# Mutating a minibinder against an Escherichia coli DUF4862 family protein

The target is a DUF4862 family protein from Escherichia coli.

Target sequence: MPLENVLEVITDYDISICINWARSAIEGRNTTLPLTHTQMAKQAGKLGALMFSGTTLNGAYGEWQDLHAPFAPFCAESLMTTDHVRELFNVAESSTLHFAGIKLLEINATADVHHRIEILRNGIHSLNESR

Starting binder sequence: MRILAFLDDDDDDVQVSPDGRIFVNPDNIPPELLFALLELLDEAEEEGSEESLEAIEERVREAFKDYPEEVVEAIIEALVRAFRR

Predicted structure:
Amino acid sequence: MPLENVLEVITDYDISICINWARSAIEGRNTTLPLTHTQMAKQAGKLGALMFSGTTLNGAYGEWQDLHAPFAPFCAESLMTTDHVRELFNVAESSTLHFAGIKLLEINATADVHHRIEILRNGIHSLNESR
Amino acid sequence: MRILAFLDDDDDDVQVSPDGRIFVNPDNIPPELLFALLELLDEAEEEGSEESLEAIEERVREAFKDYPEEVVEAIIEALVRAFRR
């Protein structure tokens, strides 16, 4: 459902918006729509949370798929960078958010635990260093 | 602000914080789910409205029958809180 329509219907309700970076980027087929969506939700007084998940143009995570690619350069093909985290937090004012998060998954089912932990460590580090 | 890490591919259409605040992801949430949630919230805000936990739970489970149990439980908790404030 388009963000502007959601914002209209929740106007009088105590419901907040969580912007997912990858979902916005996939909708727009670009890396700038996530910032636009964050600005729109903030301007409406409805921005409550940010979620960072990446997408790619090629490789194991596919083309514009919602498969939760990690940050570049940890995932070389990922379109999502720490600059994107920084720009969203510049709009959001982190003191007004209820939470910020990562959803970053290894798509290879046989990847060992150490690799999956590395994804989380890199993601948390990237989020904390950029907010 | 809390920092969260999601460990699997569970749906993030709706999140509920410990204080009962509801968060929606506009790109994920189906319109019918959003409108069902709004209808339930409207009913919860009616003065003199008394809804048992069982009635709230039954209505949420029917409206959101195709959703993961974790999402359904979070919505139930949010609505119960709304009915009791």

All structures and outcomes here are computed by a structure prediction model, and real binding may differ.

## The loop after the first strand, and the first helix

The first mutant changes the binder's aspartate 12 to serine and scores below the starting design, which remains the working design. Asp12 hydrogen-bonds to the target's Asn20, whereas the model cannot place serine reliably. The shorter, uncharged side chain may be unable to hold this loop against the target.

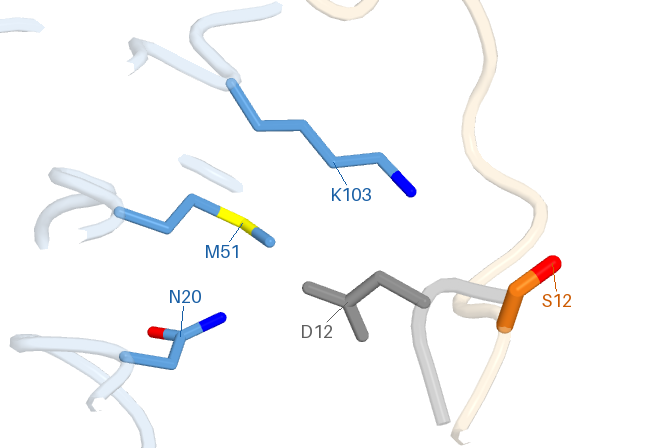
Aspartate 12 to serine near Asn20, Met51 and Lys103, with the old side chain gray, the new one orange and target residues blue. The close-ups each come from a single predicted structure, whose polar contacts are dashed; only those that persist from model to model count as bonds in the text.

Changing phenylalanine 6 to leucine is predicted to boost binding, and the mutation is carried forward. Leucine keeps the packing on the target's Met51 and Lys103 and the backbone hydrogen bond with Ile102. Nearby, the binder's Asp8 gains the target's Leu105, while its Leu7 and Asp9 lose contacts. The loop may settle differently, but the contacts offer no clear cause.

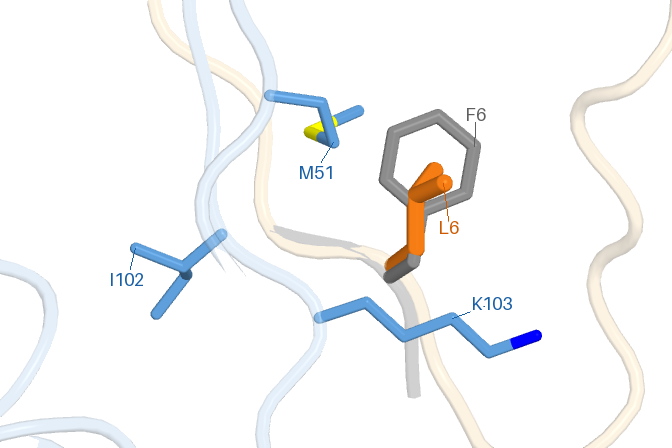
Phenylalanine 6 to leucine, with the target's Met51, Ile102 and Lys103.

Phenylalanine 35 to isoleucine is predicted to diminish binding and is dropped. From the first helix, the ring rests on the target's Met1 and Val9, while isoleucine's placement is uncertain. A shorter, branched side chain may span this hydrophobic patch less well.

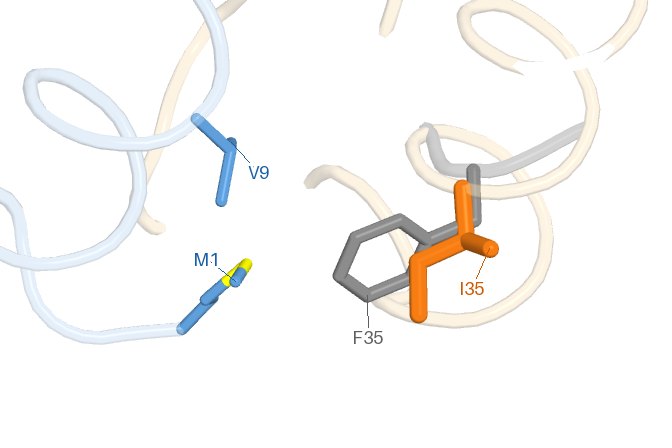
Phenylalanine 35 to isoleucine, with the target's Met1 and Val9.

## The third strand and the loop beyond it

With aspartate 27 changed to phenylalanine, the mutant scores far above the working design and replaces it. The aspartate in this loop hydrogen-bonds to the target's Ser24 and touches Arg23, but lies near the like-charged Glu27. Phenylalanine packs against all of these, as well as the target's Leu3 and His37. Relieving repulsion and covering more surface probably outweigh the lost polar contacts, which include salt bridges from the binder's Asp12 and Asp13 to the target's Arg23.

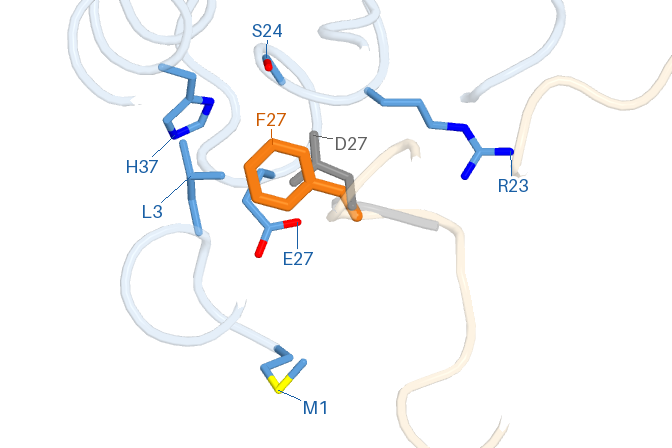
Aspartate 27 to phenylalanine, with the target's Leu3, Arg23, Ser24, Glu27 and His37.

Arginine 21 to glutamine leaves predicted binding about the same and is not kept. On the third strand, arginine forms a salt bridge with the target's Asp14 and a hydrogen bond with His98. Glutamine still packs on His98 and hydrogen-bonds to Asp14 and Ser16, which apparently compensates.

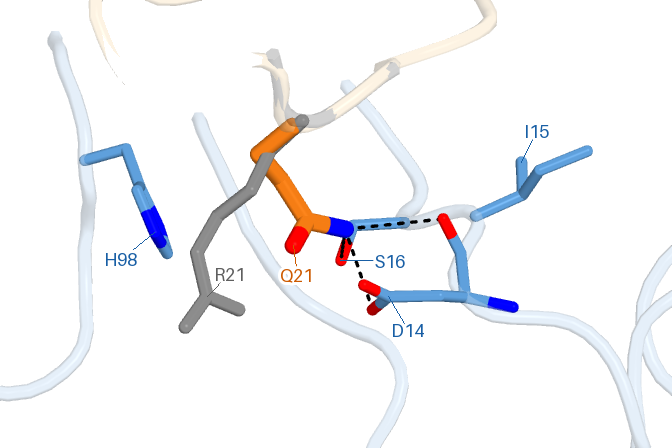
Arginine 21 to glutamine, with the target's Asp14, Ser16 and His98.

Together, phenylalanine 23 to histidine and alanine 82 to arginine are predicted to boost binding, and both enter the working design. Histidine keeps the old ring's packing on the target's Ser16, Gly48, His98 and Phe99. In the third helix, where alanine has no lasting contact, arginine forms a salt bridge with the target's Asp14. The binder's Asp19 also gains a hydrogen bond to the target's His98. The added charge pair is a plausible contributor, but neither mutation is tested alone.

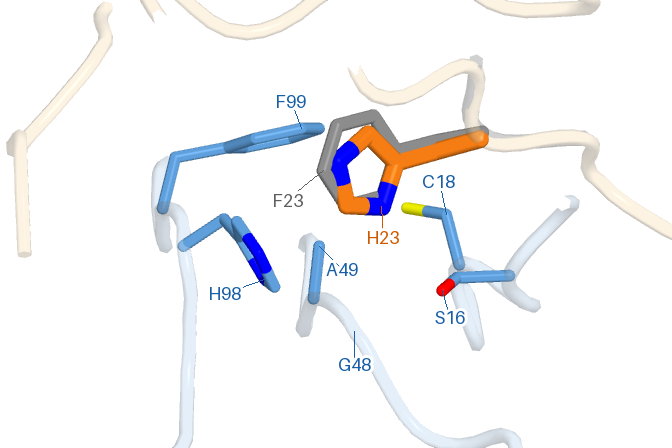
Phenylalanine 23 to histidine, with the target's Ser16, Gly48, His98 and Phe99.

## The strands and their adjoining loops

Leucine 4 to valine scores level with the working design and is set aside. Valine packs on the target's Met51 in place of Phe99 and preserves the first strand's backbone hydrogen bonds to Ala100 and Ile102. That pairing may matter more than the exact hydrophobic side chain.

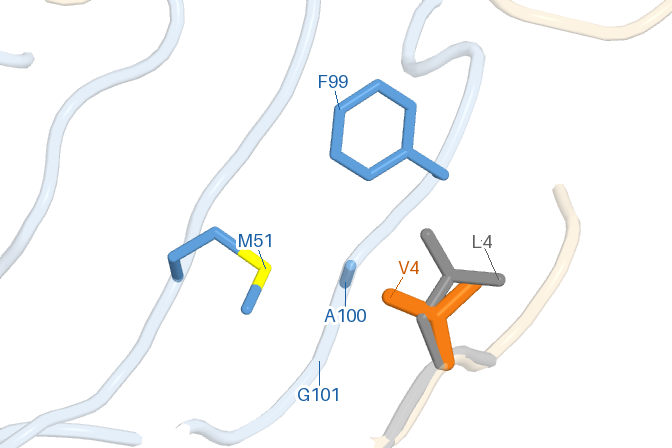
Leucine 4 to valine, with the target's Met51, Phe99 and Ala100.

Arginine 21 to glutamine, now alongside His23 and Arg82, again makes little predicted difference, and arginine stays. Hydrogen bonding replaces the salt bridge to the target's Asp14, while the bond to Ser16 and the packing on His98 persist. A neutral polar side chain seems sufficient here.

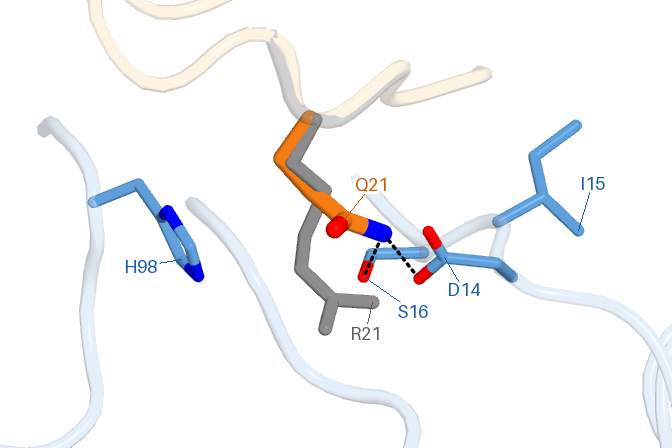
Arginine 21 to glutamine, with the target's Asp14, Ser16 and His98.

A mutant combining leucine 7 to glycine with asparagine 25 to aspartate scores on a par with the working design, and neither mutation is retained. Leu7 only grazes the target's Lys103, Leu105 and Leu120, so glycine gives up little. Asp25 turns a marginal contact with the target's Arg23 into a salt bridge, but the binder's Asn28 loses its hydrogen bond to that arginine.

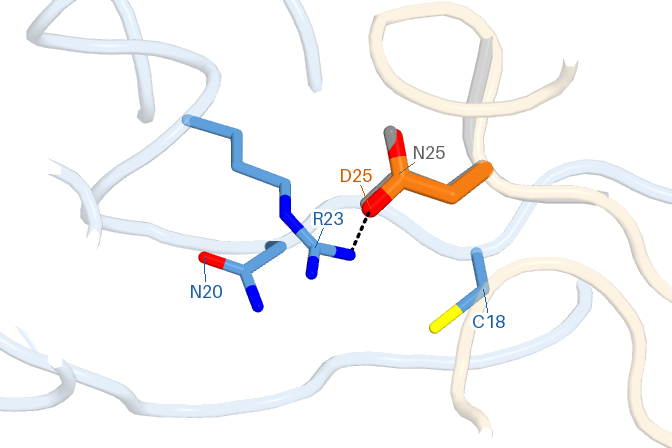
Asparagine 25 to aspartate, with the target's Cys18, Asn20 and Arg23.

On its own, asparagine 25 to aspartate also leaves predicted binding essentially unchanged and is not adopted. The same exchange occurs, suggesting that the binder's Asp25 and Asn28 compete for the target's Arg23. The matching outcome also implies that the Leu7 side chain contributes little.

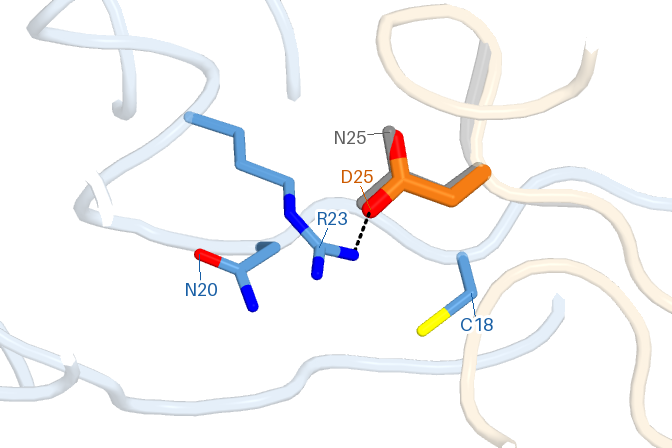
Asparagine 25 to aspartate as a single mutation, with the target's Cys18, Asn20 and Arg23.

## The first helix and the surrounding loops and strands

Leucine 6 to phenylalanine with aspartate 42 to arginine scores about even, so the working design stands. The restored ring adds packing on the target's Phe99, Gly101 and Ile102. In the first helix, Arg42 gives up aspartate's hydrogen bond and packing with the target's Tyr13. The mutations may offset each other, or leucine's earlier advantage may depend on its surroundings.

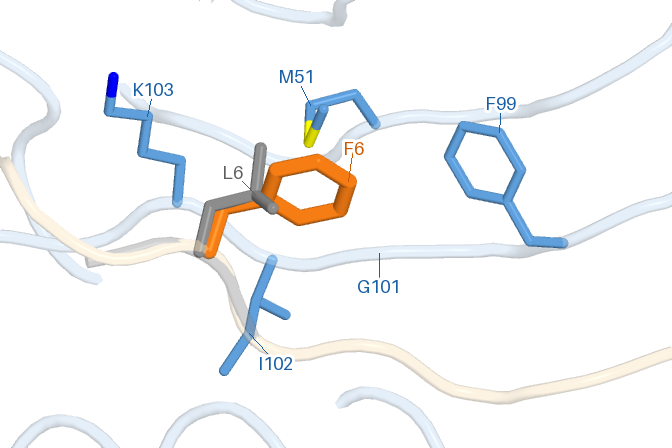
Leucine 6 to phenylalanine, with the target's Met51, Phe99, Gly101, Ile102 and Lys103.

Predicted binding holds steady when proline 31 is changed to isoleucine, and proline is retained. Both residues pack on the target's Met1, so this early position in the first helix appears to accept either nonpolar shape.

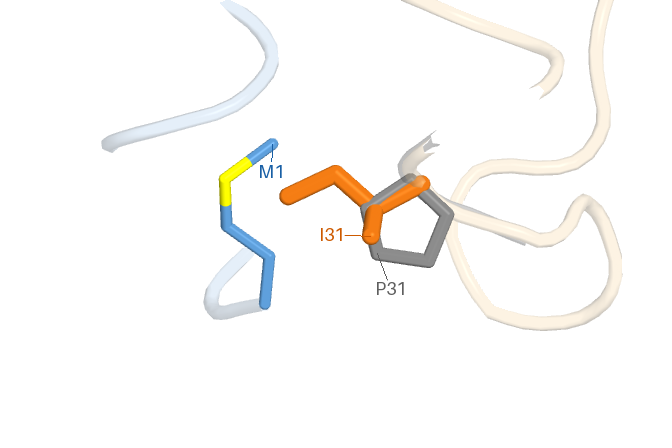
Proline 31 to isoleucine, with the target's Met1.

Proline 26 to tryptophan is predicted to diminish binding sharply and is discarded. Proline nestles against the target's Leu3, Val6 and Ile17. Tryptophan keeps these and reaches Pro2, Glu27 and His37, but the binder's Phe27 loses its packing on the target's Leu3 and Ser24. The large ring probably crowds its neighbour, and the loop may also miss proline's rigidity.

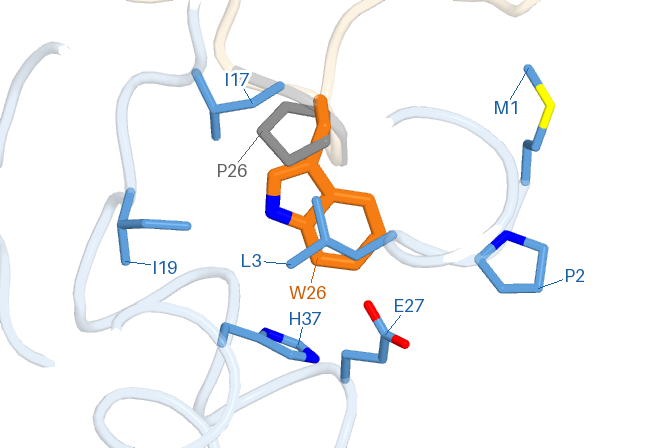
Proline 26 to tryptophan, with the target's Pro2, Leu3, Ile17, Glu27 and His37.

The pairing of alanine 5 to tryptophan and phenylalanine 27 to glutamine scores below the working design and is left behind. Trp5, on the first strand, keeps alanine's contact with the target's Ile102 and adds Ile124. Gln27 still packs on the target's Arg23, but trades packing for hydrogen bonds at Ser24, Glu27 and His37 and loses Leu3. A preference for nonpolar coverage would fit both this result and the earlier one with aspartate, although Trp5 could also be responsible.

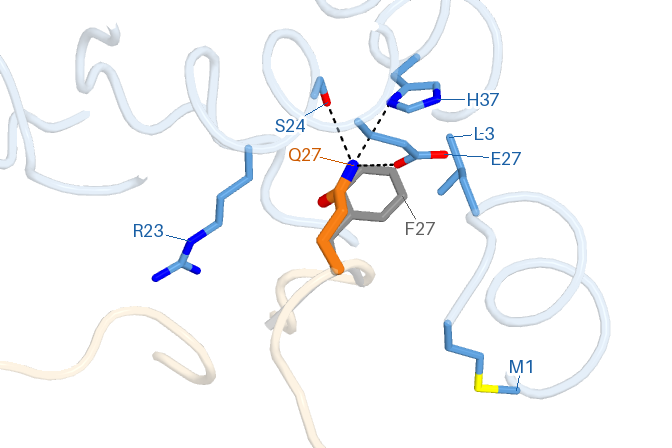
Phenylalanine 27 to glutamine, with the target's Leu3, Arg23, Ser24, Glu27 and His37.

Aspartate 42 to asparagine has no appreciable effect on predicted binding and is not carried forward. Asparagine only brushes the target's Tyr13, and the binder's Leu41 loses its packing there too. As with arginine at this position, the hydrogen bond to the tyrosine seems dispensable.

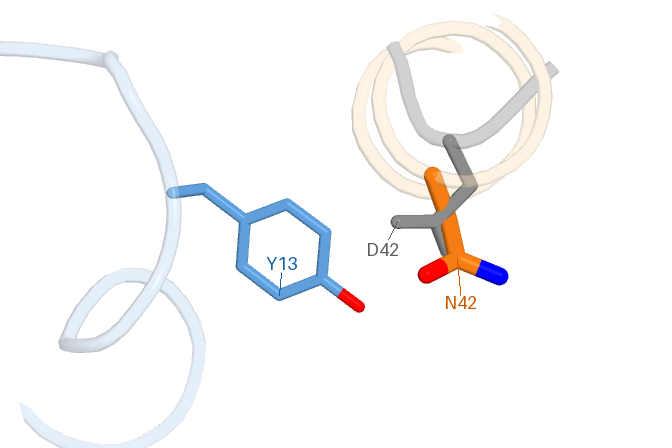
Aspartate 42 to asparagine, with the target's Tyr13.

Changing aspartate 10 to alanine yields a mutant that scores much like the working design, which is unchanged. This loop residue hydrogen-bonds to the target's Lys103 through its backbone, so alanine can do the same.

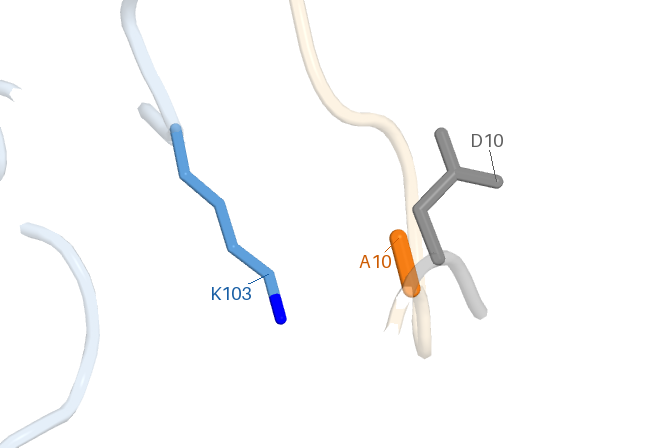
Aspartate 10 to alanine, with the target's Lys103.

Leucine 34 to phenylalanine is neutral for predicted binding, and leucine stays. The ring packs on the target's Met1, Val6, Val9 and Ile10, which leucine only skims. However, its helix neighbours Phe35 and Leu38 lose the target's Val9, so the packing seems to be merely redistributed.

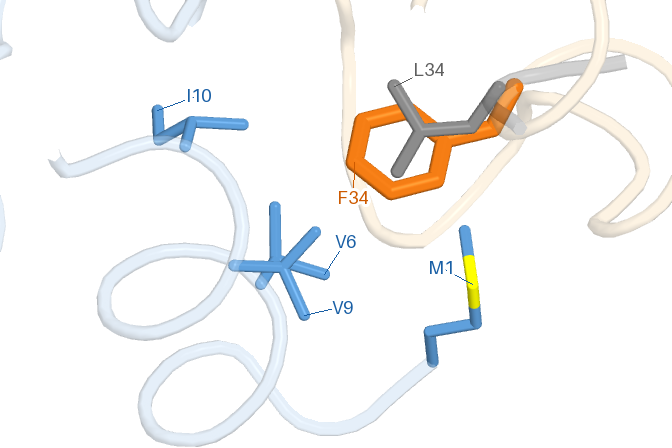
Leucine 34 to phenylalanine, with the target's Met1, Val6, Val9 and Ile10.

Serine 17 to aspartate, on the second strand, scores about the same and is passed over. Serine's packing on the target's His98 dwindles to a light touch, and the binder's Asp19 loses its hydrogen bond to that histidine. These contacts apparently add little.

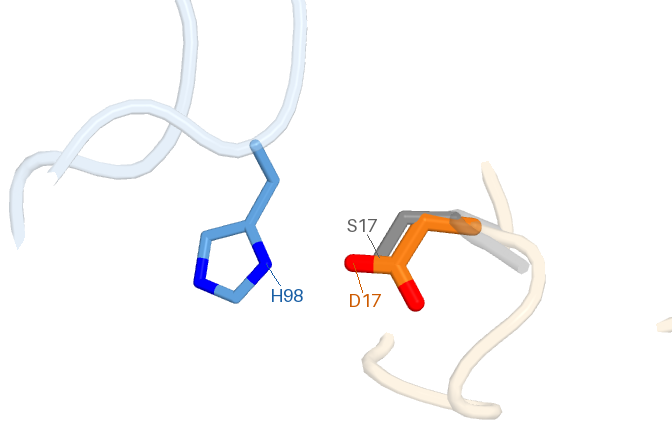
Serine 17 to aspartate, with the target's His98.

Proline 26 to phenylalanine together with asparagine 28 to tryptophan falls far below the working design in score, and neither is kept. Phe26 adds the target's Pro2 and His37 to proline's contacts. Trp28 packs on the target's Arg23 and Asp66 but loses asparagine's hydrogen bond to Arg23. The effects cannot be separated, although the result with Trp26 likewise suggests that large rings are unsuited to proline's place.

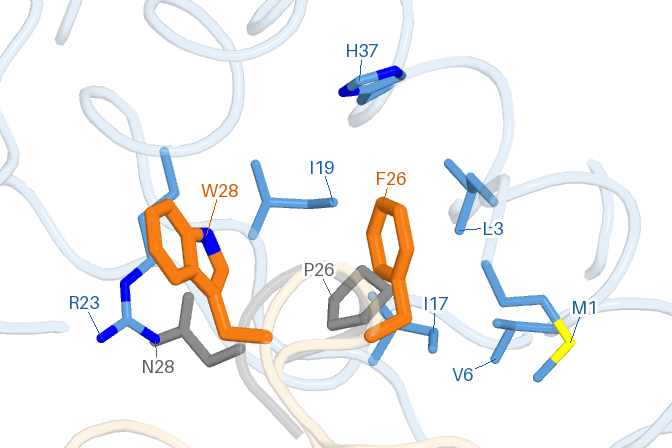
Proline 26 to phenylalanine and asparagine 28 to tryptophan, with the target's Leu3, Val6, Ile17, Arg23 and His37.

## The interface as a whole

The best design carries phenylalanine 6 to leucine, phenylalanine 23 to histidine, aspartate 27 to phenylalanine and alanine 82 to arginine. It scores far above the starting design, and its interface is predicted with confidence.

Final binder sequence: MRILALLDDDDDDVQVSPDGRIHVNPFNIPPELLFALLELLDEAEEEGSEESLEAIEERVREAFKDYPEEVVEAIIEALVRRFRR

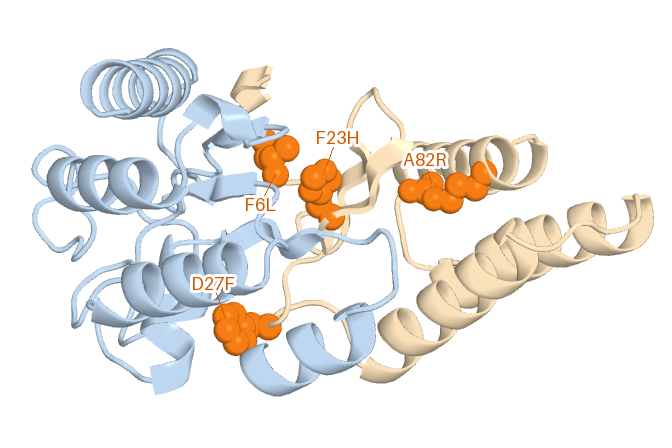
The final complex, with the target pale blue, the binder pale orange and side chains that differ from the start as orange spheres.

The predictions favor a binder anchored by backbone pairing, with its first strand and Leu6 along the target's His98, Ala100 and Ile102, and its third strand along Ser16 and Cys18. Among side chains, the clearest preferences are for compact Pro26 against the target's Leu3, Val6 and Ile17, and aromatic Phe27 across Leu3, Arg23, Ser24, Glu27 and His37. The predictions also favor Phe35 over isoleucine near the target's Val9, and Asp12 over serine, with the aspartate ending in a salt bridge to the target's Lys103. Leucine suits position 6, though its advantage may depend on context. His23 by the target's His98 and Phe99, and Arg82 opposite its Asp14, are supported only as a pair.

Binder positions 4, 7, 10, 17, 21, 25, 31, 34 and 42 tolerate the substitutions tried. The predictions argue against large rings at position 26, a negative charge at position 27 beside the target's Glu27, and new contacts that come at a neighbouring residue's expense.